Mutating a helical minibinder against a PUB domain-containing protein

The starting design is a 71-residue, three-helix minibinder that has no reliably predicted placement on its target, a PUB domain-containing protein. All structures and outcomes here are computed, and none is an experimental measurement.

Starting design: MSRRLRRRVRRVLREFIREMERMFYELENLEWFRNFDPEVREELLERFLASLADLLRAFARIVRRLRRRRR

Target: MASLPLPLAVKYSQISAEAMVRENCAGANHTEKLSTALNILEKYGCNLVSPSRPRYWRTVKHNNPVFRATVDSIQGGRAVLYLYGYANQQADGLSFPDDVLEPDTQKVAAVTLEVMCLRLELDLLIKVLRLPQ

Each mutation is made on the binder's running best, initially the starting design.

Mutant 1. A58→D changes a helix 3 alanine whose contacts cannot be assigned. Should it be adopted, the target is predicted to be held more tightly. D58 rests against target P7 but also lies near the like-charged target E121, so these contacts do not readily explain the gain. A58→D is carried forward.

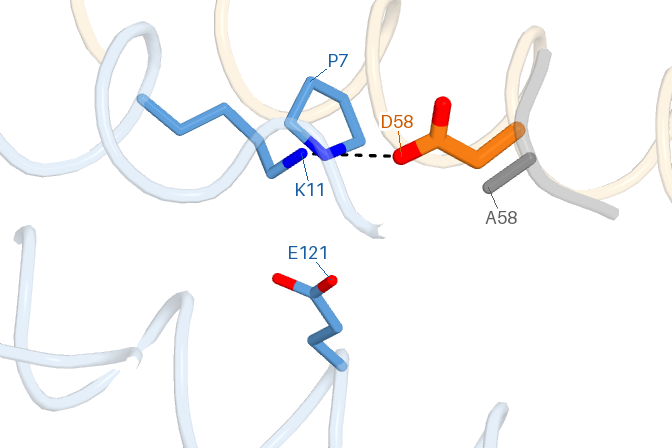
A58→D beside target P7, K11 and E121, with the old side chain gray, the new one orange and target residues blue. Each close-up shows one of several predicted models, with close polar atoms joined by dashes; some don't hold up in repeat predictions, and the text doesn't count them.

Mutant 2. F48→L replaces a helix 3 ring that lies against target L113 and C117. Against the running best, predicted binding is about equivalent. Leucine only grazes both residues, while binder W32 gains contact with target S50. A smaller hydrophobic side chain seems adequate here, but F48 stays.

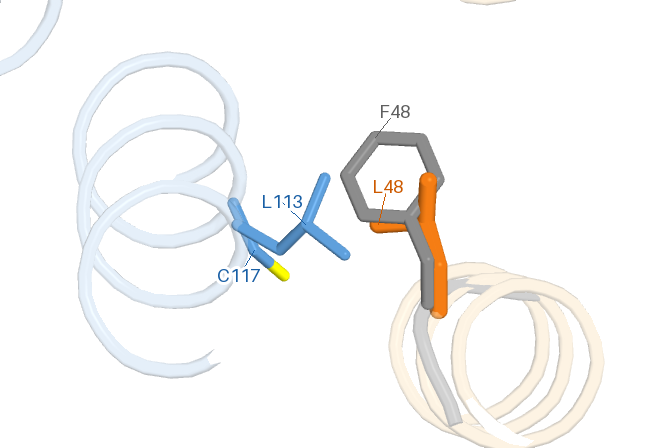
F48→L with target L113 and C117.

Mutant 3. F16→H alters a helix 1 residue seated on target L120 and L124. Under this mutation, modelled binding is worse. The binder can no longer be placed with confidence, probably because the more polar histidine is a poor partner for two leucines. F16 stays.

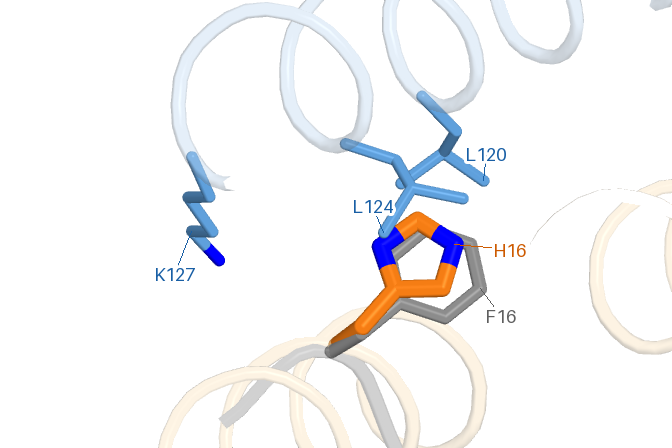
F16→H with target L120, L124 and K127.

Mutant 4. M23→I introduces branching where helix 1 meets target M116 and L120. With it, the binder's predicted hold loosens. No dependable pose emerges. Methionine's reach and flexibility may fit this surface in a way the shorter, stiffer isoleucine cannot. M23 stays.

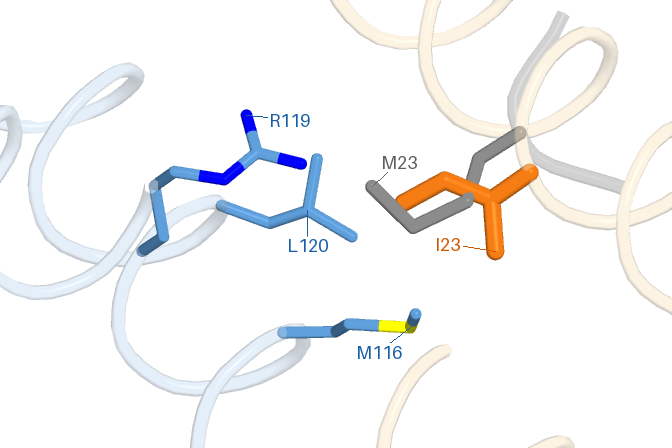
M23→I with target M116, R119 and L120.

Mutant 5. E19→A removes a helix 1 carboxylate that forms a salt bridge with target K127 and sits near target D123. The computed affinity moves upward. Alanine lightly brushes target L120 and D123, and binder R70 gains a hydrogen bond to the backbone of target Q133. Relief from repulsion by D123 plausibly outweighs the lost salt bridge. E19→A is carried forward.

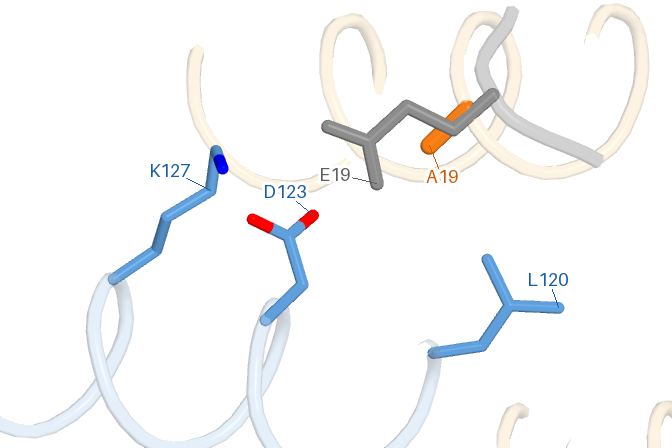
E19→A with target L120, D123 and K127.

Mutant 6. M20→Y changes a helix 1 residue that just reaches target L120. Much weaker binding is computed for this mutant. Its placement becomes uncertain, perhaps because a bulky, rigid ring crowds the interface or the binder's own core. M20 stays.

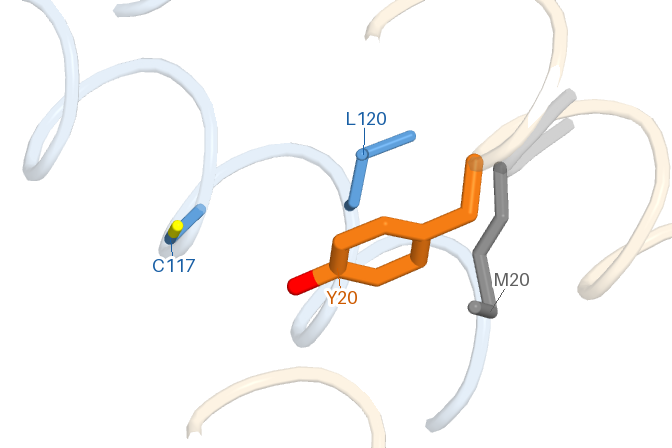
M20→Y with target C117 and L120.

Mutant 7. F59→L replaces a helix 3 ring resting on target L124 and V128. Should it be adopted, the target is expected to be held far more weakly. The complex has no reliable geometry. Leucine is still hydrophobic, so the likelier problem is its shorter reach or branched shape. F59 stays.

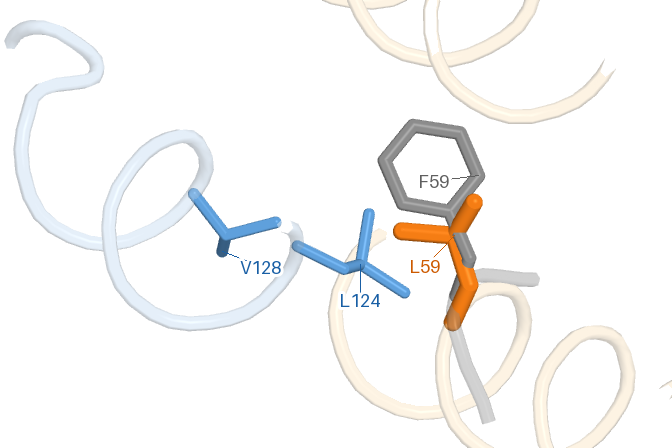
F59→L with target L124 and V128.

Mutant 8. S51→I changes a small polar residue on helix 3 that contacts target K11. Compared with the running best, predicted binding is far stronger. Isoleucine keeps that contact and adds target Y12 and C117, probably filling nonpolar space that serine leaves open. Elsewhere, binder L44 reaches target A109, and binder E26 comes near the like-charged target E42. S51→I is carried forward.

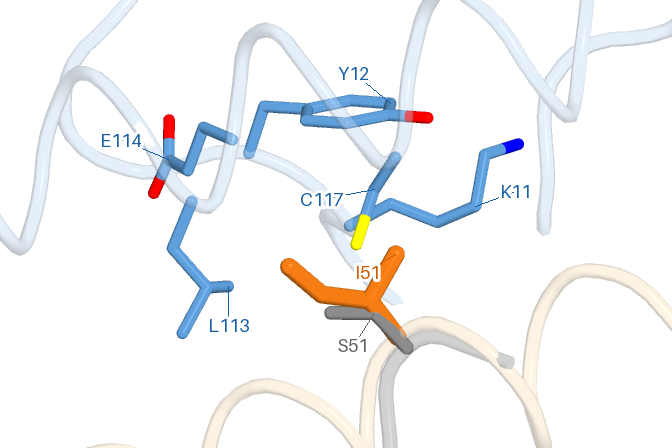
S51→I with target K11, Y12, L113, E114 and C117.

Mutant 9. L44→K puts a charge where helix 3 covers target A109, A110 and L113. Under L44→K, modelled binding is far worse. Lysine retains A110 and L113 but loses A109, and binder F36 parts from target T105. The likely cost is holding a charge against a nonpolar patch. L44 stays.

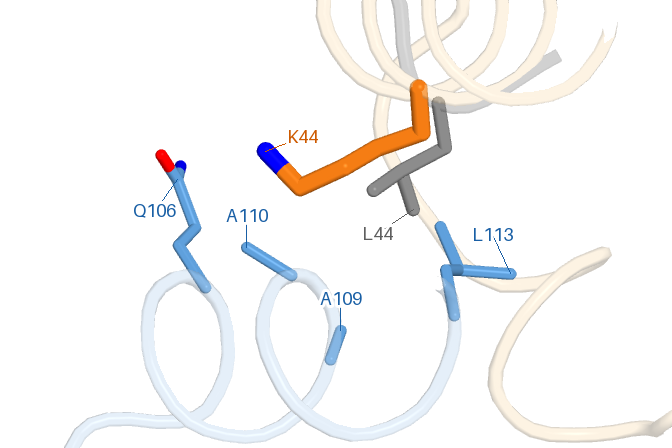
L44→K with target Q106, A109, A110 and L113.

Mutant 10. F48→Y adds a hydroxyl to the ring lying on target L113 and C117. With it, the computed hold on the target loosens. Both contacts persist, and binder R47 and L66 gain target L113 and L131, respectively, so the contacts alone do not explain the decline. Since leucine was tolerated earlier, burial of the polar hydroxyl is a plausible cause. F48 stays.

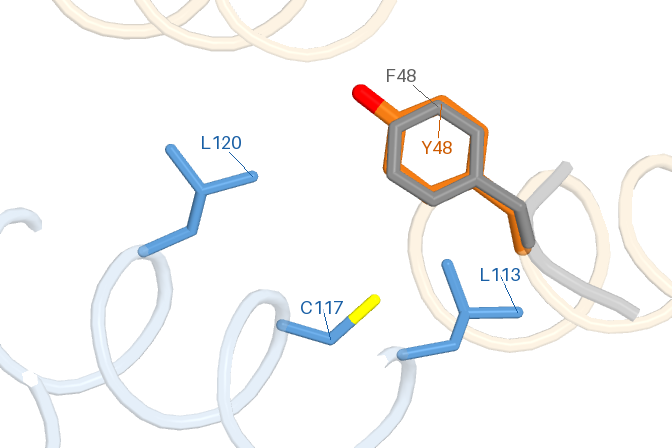
F48→Y with target L113, C117 and L120.

Mutant 11. E31→L replaces a helix 2 glutamate that leans on target P51. The predicted affinity moves sharply downward. Leucine finds no consistent partner, and binder W32 loses target C46, V49 and A109. Binder L30 now meets target A109 and T112, and binder R34 meets target V49. Helix 2 appears to shift, with new contacts that do not make up for unseating W32. E31 stays.

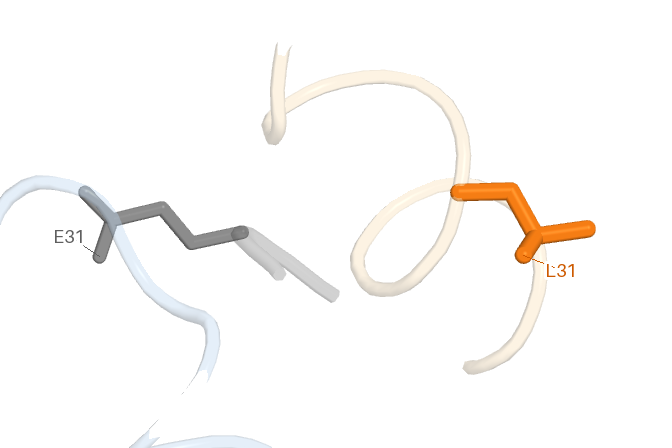
E31→L with the old binder laid onto the new pose and no target residue near enough to draw.

Mutant 12. E15→D shortens a helix 1 side chain lying along target K127. Computed binding is essentially unaltered. Aspartate only skims K127, and binder L44 loses target A110, suggesting that neither packing contact is decisive. E15 stays.

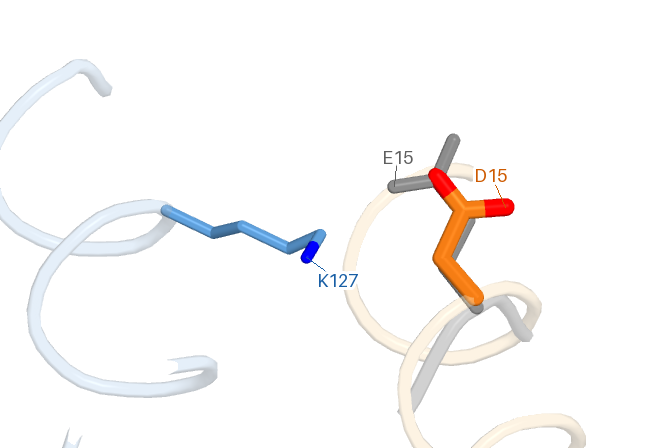
E15→D with target K127.

Mutant 13. D58→Y replaces the aspartate that touches target P7, lies near target E121 and by now forms a salt bridge with target K11. Should it be adopted, the target is predicted to be held more weakly. Tyrosine settles on target L124 and L125 instead. Binder R8 gains a hydrogen bond to the backbone of target R130, while binder E26 and L30 reach target M116 and C46, respectively. Losing the salt bridge and the P7 contact may outweigh these additions. D58 stays.

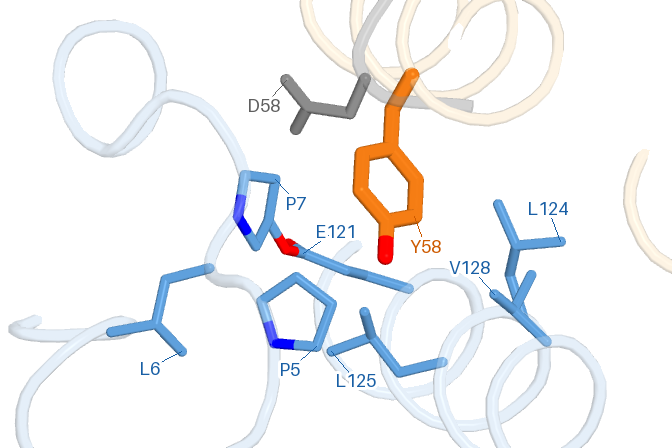
D58→Y with target P5, L6, P7, E121, L124, L125 and V128.

Mutant 14. F16→R swaps the ring on target L120 and L124 for a charged chain. Relative to the running best, modelled binding is weaker. Arginine keeps only L124. Binder V9, V12 and F59 lose target L131, K127 and L124, respectively, although binder R47 gains target L113. As with histidine, a polar group seems ill suited to this leucine patch. F16 stays.

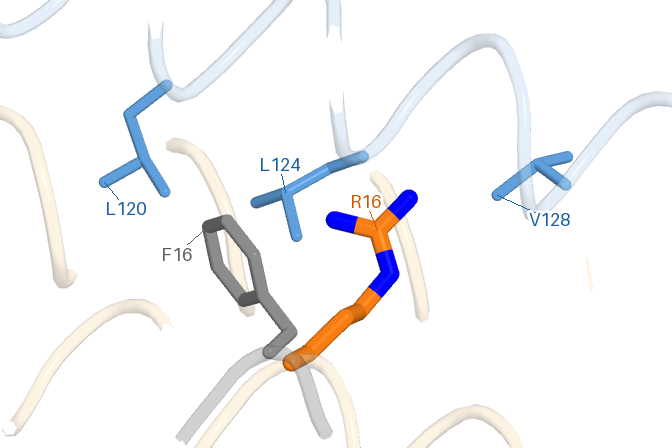
F16→R with target L120, L124 and V128.

Mutant 15. F59→M puts a flexible chain in place of the ring on target L124 and V128. Under F59→M, predicted binding is largely unaffected. Methionine touches both only lightly, binder E15 gains a salt bridge with target K127, and binder E26 moves clear of target E42. Those shifts may compensate, or methionine may adapt where leucine could not. F59 stays.

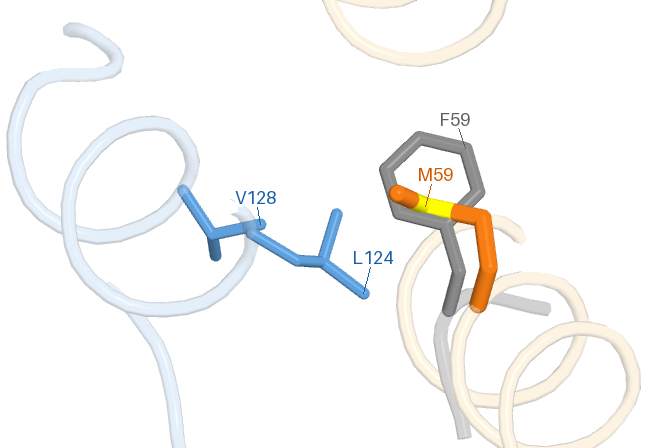
F59→M with target L124 and V128.

Mutant 16. L55→I moves the branch point of a helix 3 side chain touching target K11 and E121. With it, the binder's modelled hold tightens. Isoleucine keeps both partners, while binder L52 gains target C117 and binder L66 gains target L131. Binder E15 trades packing against target K127 for a salt bridge, and binder L5 loses target P132. The benefit may come from a subtle reseating of the helices. L55→I is carried forward.

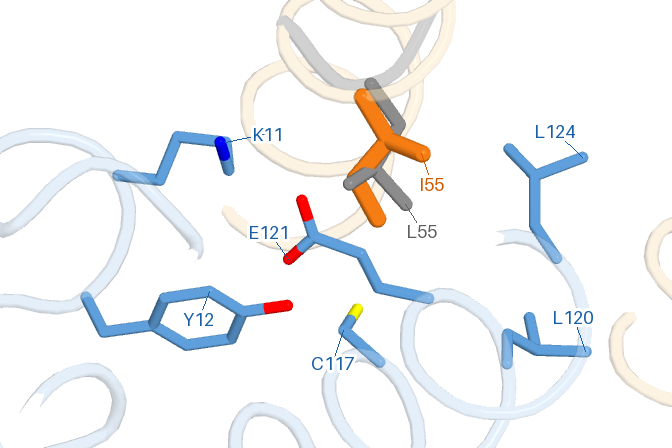
L55→I with target K11, Y12, C117, L120, E121 and L124.

The overall best design combines A58→D, E19→A, S51→I and L55→I. It has a confidently modelled interface and is predicted to bind far better than the start.

Final design: MSRRLRRRVRRVLREFIRAMERMFYELENLEWFRNFDPEVREELLERFLAILADILRDFARIVRRLRRRRR

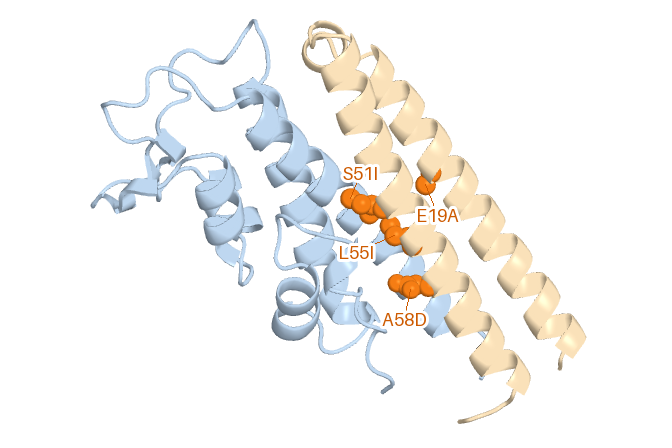
The final complex, with the target pale blue, the binder pale orange and side chains that differ from the start as orange spheres.

The predictions favor a binder that lays hydrophobic side chains along the target helix running through A109, L113, C117, L120, L124 and V128. On binder helix 1, that means phenylalanine at 16 and methionine at 23. On helix 3, it means leucine at 44, phenylalanine or leucine at 48, isoleucine at 51 and 55, and phenylalanine or methionine at 59. On helix 2, glutamate at 31 appears to help keep W32 against target C46, V49 and A109.

Around this core, the favored design pairs opposite charges: binder D58 with target K11, binder E15 with target K127, and binder R47, whose role is untested, with target E114. Binder position 15 also tolerates aspartate, while position 19, near target D123, does better with alanine than glutamate. The predictions argue against polar or charged groups at binder positions 16, 44 and 48, tyrosine at 20 or 58, isoleucine at 23, and leucine at 31 or 59.